# Tuning a nanobody against Helicobacter shikimate kinase

The target is shikimate kinase from an unclassified Helicobacter, an enzyme on the pathway to aromatic amino acids. Its site combines oily residues with acidic and basic ones, spread over helices and loops.

Target sequence: MKNIVLIGFMGSGKTTIGAHLAKYTGSYLIDTDMLIATQNSQSIKSIFENYGEEYFRKLEAHFIEWAQKSIQNAIIATGGGMPIYNQVKNMGKVFYLKIDFEAIQKRLTQAELASRPLFSNVQKTYELYKCRQDLYAQSADIVIEANQPIDKIVLEILKHTL

Starting nanobody: EVQLVESGGGLVQPGGSLRLSCAASGFPIRLHEMAWFRQAPGKEREGVSGISAGGSSTYYADSVKGRFTISSDNAKNTVYLQMNSLRPEDTAVYYCARDSFDVESDGGISDKYYWGKGTLVTVSS

Numbering runs sequentially along each chain, not by an antibody scheme. All structures and outcomes here are computational predictions, and none comes from an assay. Each mutant is built on the template, the best design so far.

## F101L

The binder's F101, in CDR3, packs against target N121, K124, T125 and L128. F101L is a predicted loss for binding. Leucine reaches only K124 and L128, and the binder's D99 loses its salt bridge to K124. This surface probably suits a broad ring better.

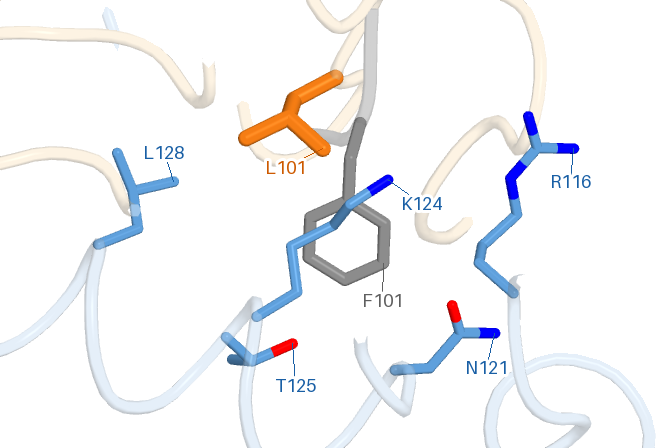
F101L beside target N121, K124, T125 and L128, with the old side chain gray, the new one orange and target residues blue. Each close-up shows one of several predicted models, with close polar atoms joined by dashes; the text goes by what most predictions agree on, which may be fewer bonds.

## S110G

The backbone of S110, in CDR3, hydrogen-bonds to target R116. Engineered into the template, S110G roughly preserves predicted binding. Glycine only grazes R116, but the binder's I109 now meets target F48, which may compensate.

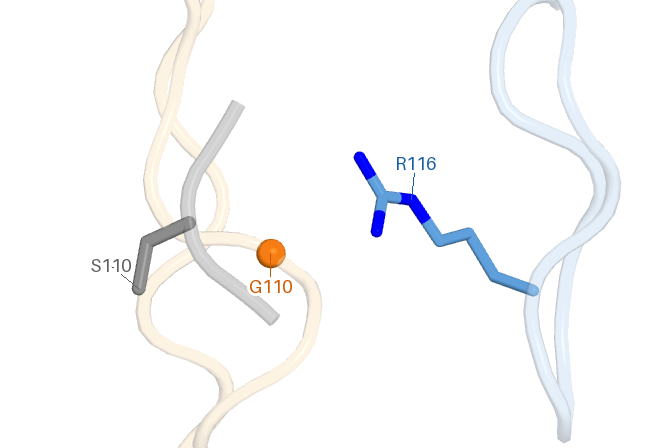
S110G near target R116.

## D102S

D102, in CDR3, forms salt bridges with target R57 and R132. Predicted affinity for the D102S mutant goes down. Serine makes no lasting contact, so the likely cost is giving up the charge pairing with nothing in its place.

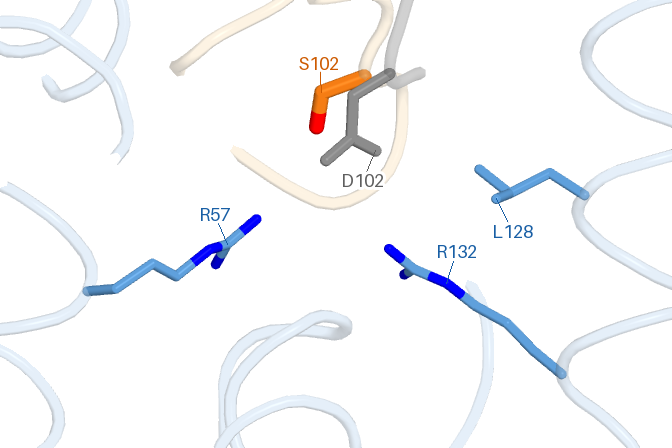
D102S with target R57, L128 and R132.

## E33V, G50M and E104Y

E33, in CDR1, rests on target F119 and pairs with K124. G50, in CDR2, grazes target L118 and F119. E104, in CDR3, lies against target F9, M10 and G80, and bonds to R132 and Y136. With these swaps introduced, predicted affinity falls sharply. The model finds no convincing placement for the binder. Lost charges and added bulk are both plausible causes.

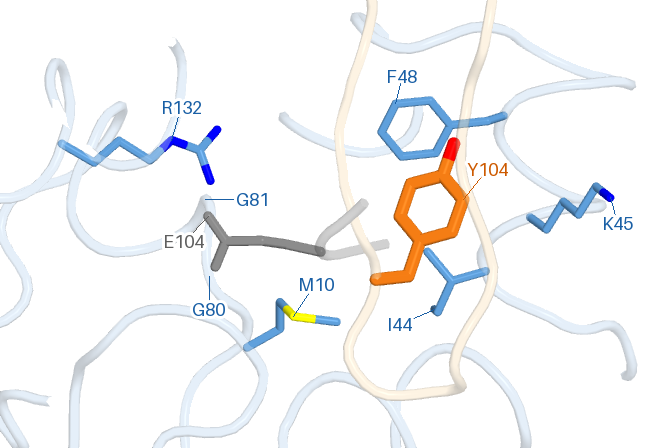
E104Y among target M10, F48, G80 and R132.

## S57Q, Y59F and D106N

In CDR2, S57 hydrogen-bonds to target E127, and Y59 lies on L118 and F119. D106, in CDR3, brushes target D33 and K45. Compared with the template, the mutant gives about equivalent predicted binding. Q57 leans on E127 and N106 stays peripheral. F59 keeps the tyrosine's packing, suggesting that the ring matters more than the hydroxyl.

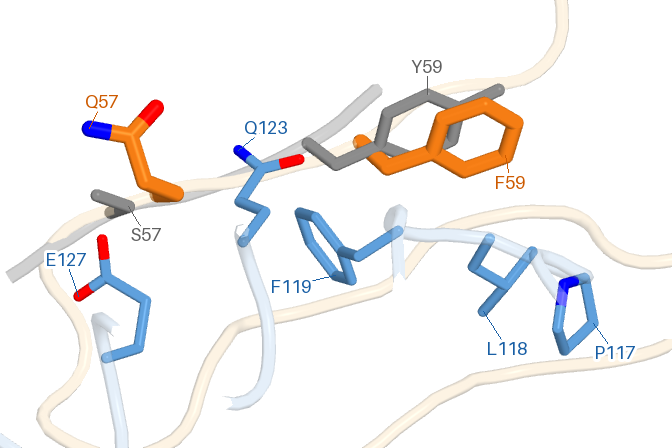
Y59F and S57Q with target L118, F119 and E127.

## E33Q, S56P and F101H

E33 and F101 both contact target K124, while S56, in CDR2, hydrogen-bonds to target E127 and K130. Together the swaps are a large predicted loss for binding. No reliable complex emerges. A charge, a hydroxyl and an oily ring disappear at once, so the blame cannot be assigned.

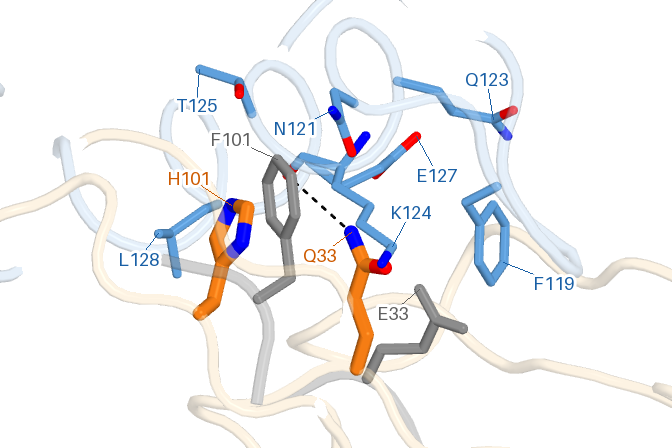
F101H and E33Q around target F119, K124, T125 and L128.

## E33M, S57N and S105K

E33 pairs with target K124, S57 bonds to E127, and S105, in CDR3, skims I44 and F48. Engineered into the template, these swaps greatly loosen predicted binding. The binder's position becomes uncertain. Every mutant lacking E33 fares badly, hinting that its salt bridge matters, though each carries other swaps too.

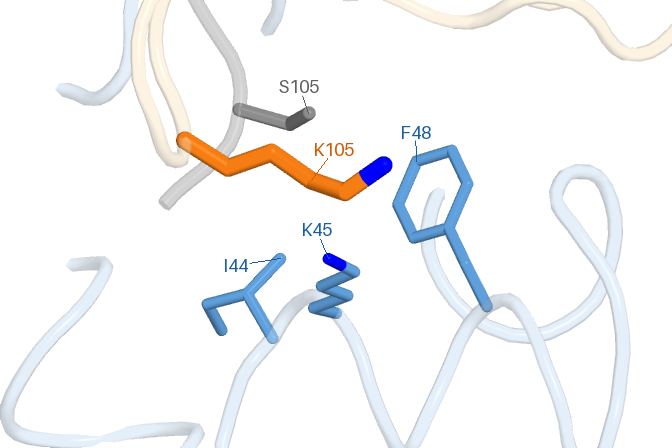
S105K near target I44, K45 and F48.

## G54H

G54, in CDR2, lightly touches target C131. Predicted affinity for the G54H mutant goes far down. The model cannot settle on a complex. There may be no room for a ring, or the loop may need a backbone shape that glycine allows.

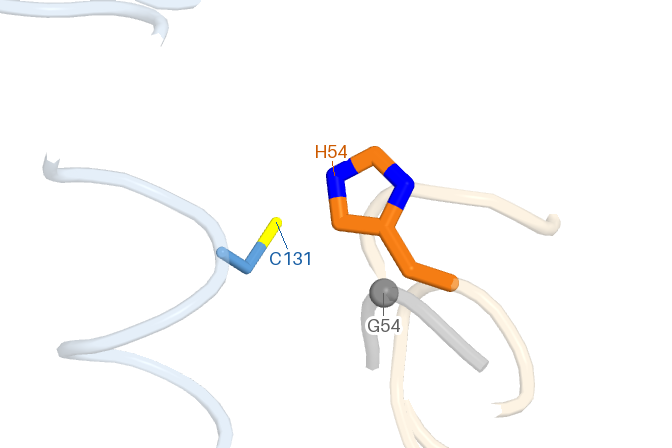
G54H beside target C131.

## G107P

G107, in CDR3, brushes target K45. With G107P introduced, predicted affinity holds about steady. Proline has no consistent target contact, and this part of the loop apparently tolerates stiffening. The template stays as it is.

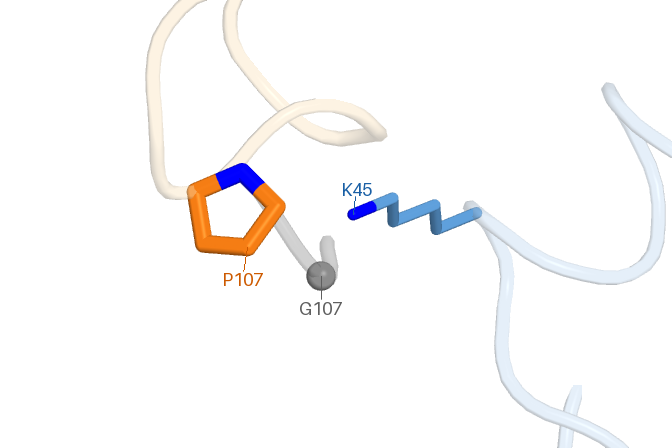
G107P near target K45, with the old binder overlaid on the new pose.

## G50Y

G50 sits at the edge of target L118 and F119. Compared with the template, G50Y produces much looser predicted binding. No trustworthy placement remains. Tyrosine probably crowds this spot, as methionine may have done earlier.

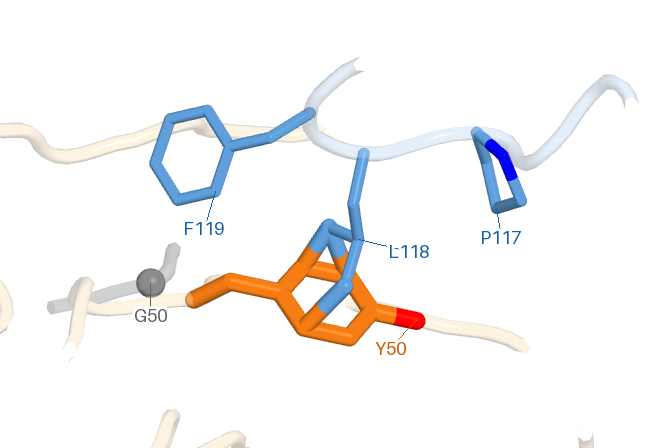
G50Y with target P117, L118 and F119.

## S52I and D99Y

S52, in CDR2, packs against and hydrogen-bonds to target E127, while D99, in CDR3, pairs with K124. The double swap is a predicted loss for binding. The modelled complex is unreliable. Each swap puts a bulkier, oilier group opposite a target charge, so either could be responsible.

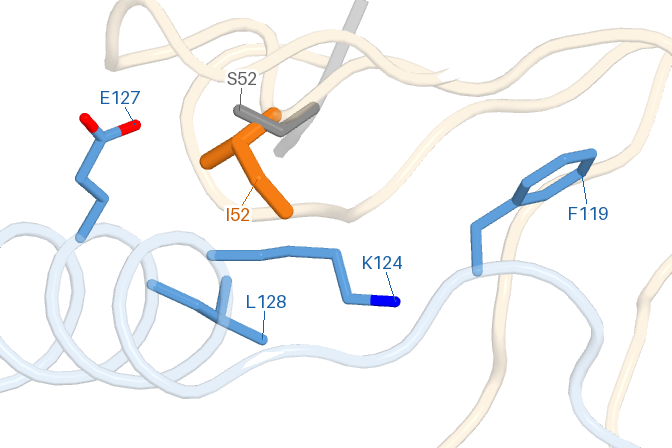
S52I with target F119, K124, E127 and L128.

## G54F, E104Y and Y113W

G54 grazes target C131, E104 pairs with R132, and Y113, in CDR3, brushes P117 and K124. Engineered into the template, the trio severely loosens predicted binding. There is no dependable structure to inspect. Since G54H is damaging alone, the ring at 54 is a suspect, but E104Y has also appeared in a poor mutant.

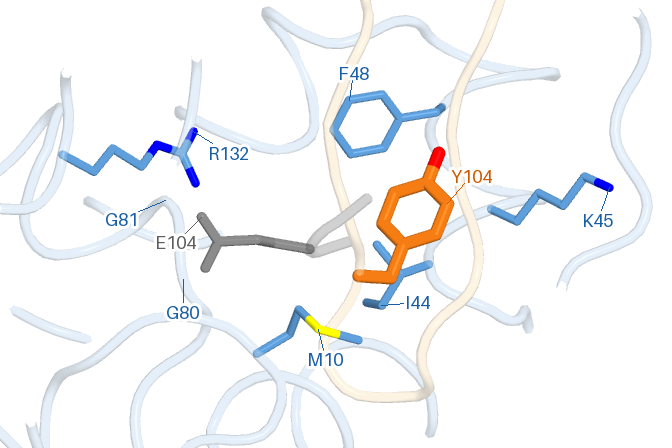
E104Y with target M10, I44, F48 and R132.

## F101I and D102G

F101 covers target N121, K124, T125 and L128, and D102 pairs with R57 and R132. Predicted affinity for this mutant goes down. The binder shifts, with I101 touching only K124 and T125 and G102 holding R132 through its backbone. As in the earlier single swaps, smaller residues seem to offer too little in exchange.

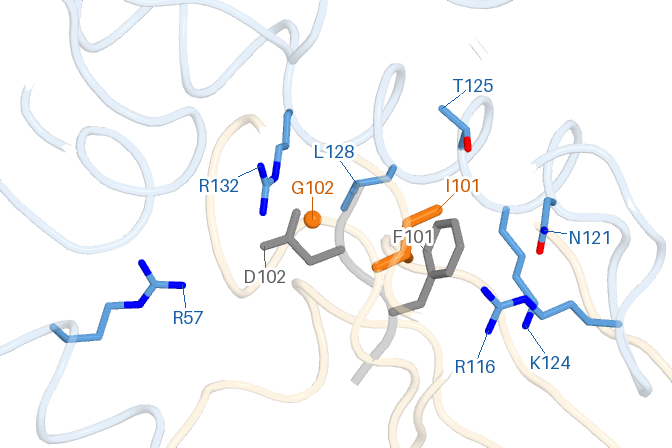
F101I and D102G with target R57, K124, T125 and R132.

## D111S

D111, in CDR3, has only a glancing contact with target R116. With D111S introduced, predicted affinity rises, and this mutant becomes the template. Serine merely brushes target F48, so the benefit seems indirect. Elsewhere, the binder's R98 gains a salt bridge to target E54, V2 packs against E54, and S100 hydrogen-bonds to E53. Meanwhile the binder's E104 lets go of target G80.

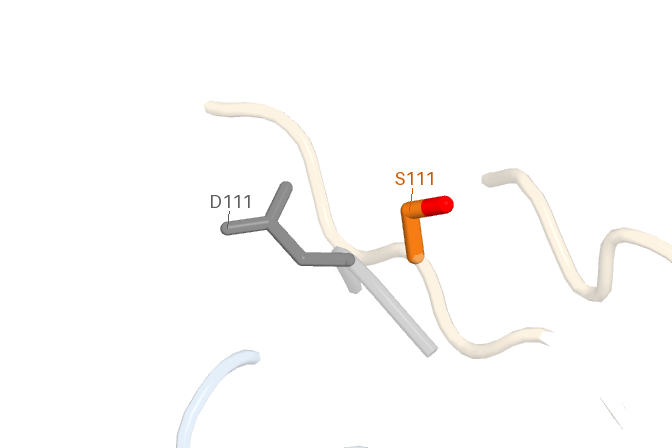
D111S, with the old binder overlaid on the new pose and no target residue close enough to draw.

## F101Y, D102Y and S105E

In the new template, F101 lies on target K124 and T125, D102 touches F48 and pairs with R57 and R132, and S105 skims M10, D33 and R107. Compared with that template, the mutant produces tighter predicted binding, and all three swaps carry forward.

Y101 keeps a ring, reaches target L128 and hydrogen-bonds to T125. Y102 trades the salt bridges for packing on target I44 and F48, a substitute that serine and glycine could not supply. The backbone of E105 bonds to target R107, although its charge sits uncomfortably near D31. The binder's G107 also gains hydrogen bonds to target T109. No swap can be credited individually.

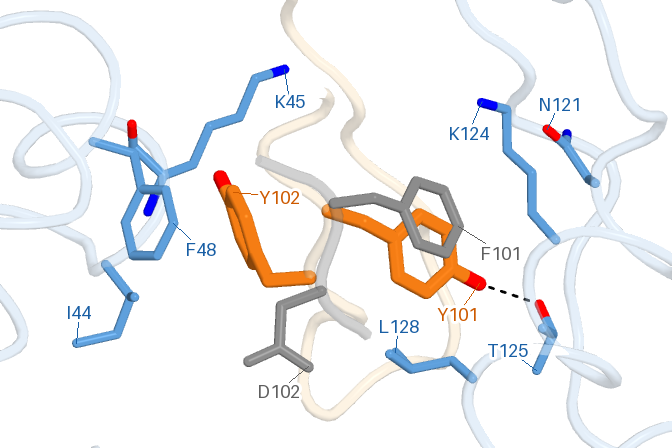
F101Y and D102Y with target I44, F48, K124, T125 and L128.

## H32Y

H32, in CDR1, hydrogen-bonds to target Y85. H32Y is predicted to be about binding-neutral, so the template is unchanged. Tyrosine packs against and hydrogen-bonds to both target E53 and Y85, while the binder's E105 gains contact with M10 and G11. These added contacts do not explain the flat result.

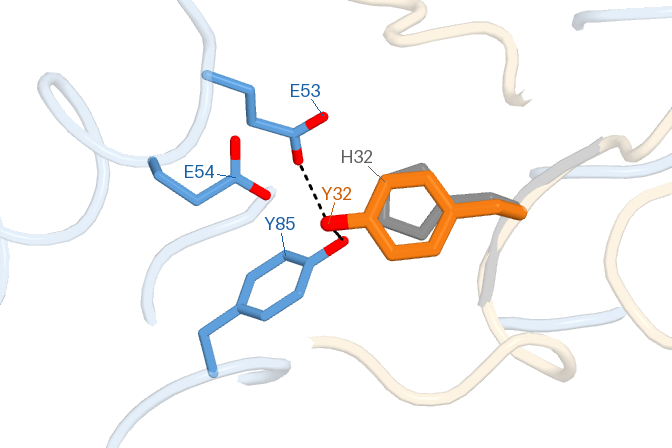
H32Y with target E53, E54 and Y85.

## E105V and S111D

E105 sits near target D31 and bonds to R107 through its backbone, while S111 grazes L113 and K124. Engineered into the template, the pair greatly loosens predicted binding. The binder shifts, V105 rests on target I44, and D111 has no stable partner. The binder's R98 loses its bridge to target E54, and S100 leaves E53. Those contacts arrived with D111S, which implicates the returning aspartate, though valine may contribute.

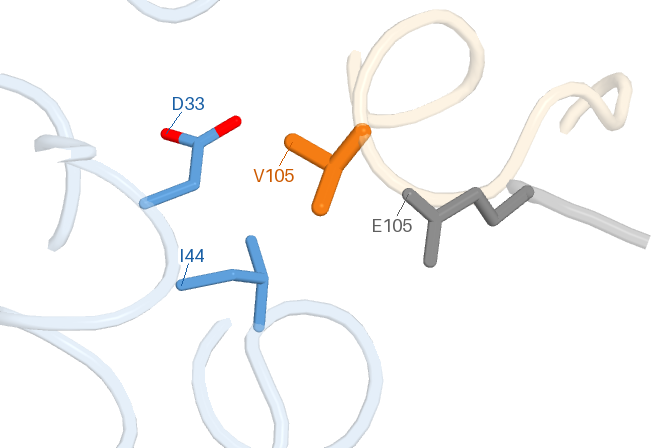
E105V with target D33 and I44, the old binder overlaid on the new pose.

## H32Y and E104D

H32 bonds to target Y85, and E104 by now only brushes K45. Predicted affinity for this mutant goes up, and both swaps are kept. Y32 again engages target E53 and Y85, while D104 just grazes M10. The binder's E105 contacts target M10 and G11, as with H32Y alone, but now also forms a salt bridge with K14. E104D therefore makes the difference, at least alongside Y32, perhaps because the shorter side chain lets its neighbor reach that lysine.

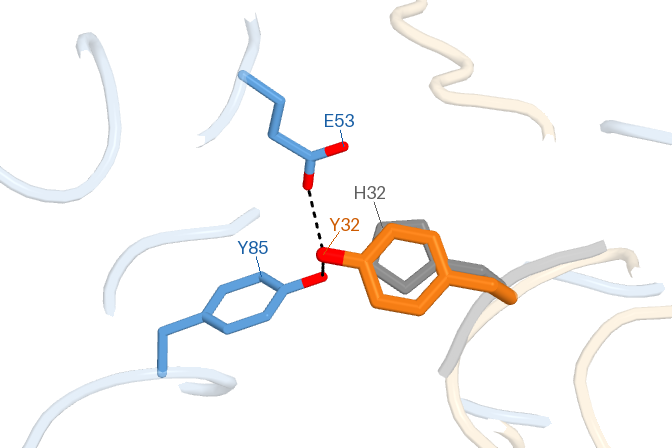
H32Y between target E53 and Y85.

## The resulting design

The best design carries H32Y, F101Y, D102Y, E104D, S105E and D111S. It is predicted to bind far better than the starting nanobody, with a confidently modelled interface.

Final sequence: EVQLVESGGGLVQPGGSLRLSCAASGFPIRLYEMAWFRQAPGKEREGVSGISAGGSSTYYADSVKGRFTISSDNAKNTVYLQMNSLRPEDTAVYYCARDSYYVDEDGGISSKYYWGKGTLVTVSS

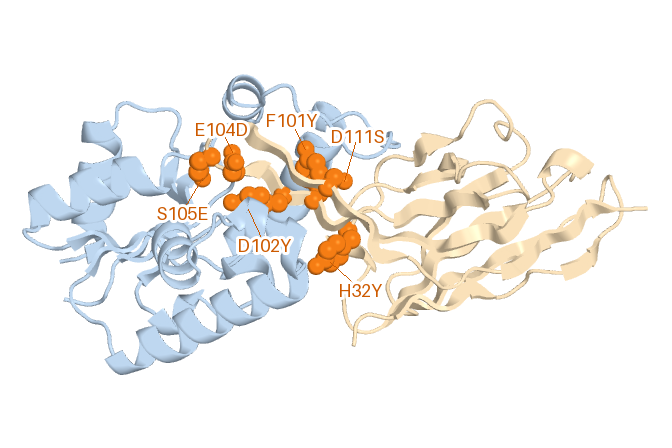
The whole final complex, with the target pale blue, the binder pale orange and the side chains that differ from the start as orange spheres.

## What this target wants

The predictions favor aromatic rings on the target's hydrophobic surfaces: binder position 59 on L118 and F119, 101 along K124 and T125, and 102 on I44 and F48. Tyrosine at 32 spans target E53 and Y85, though it brings no clear gain alone.

The favored design also matches charges. Binder E33 and D99 pair with target K124, E105 with K14, and R98 with E53 and E54. Serines at 52, 56 and 57 hydrogen-bond to target E127, with 57 apparently open to glutamine. Serine at 111 and aspartate at 104 seem to help by positioning other residues.

The predictions argue against bulk at binder glycines 50 and 54, smaller side chains at 101, and aspartate at 111. They also discourage removing a charged contact, as at 102, without supplying another interaction in its place.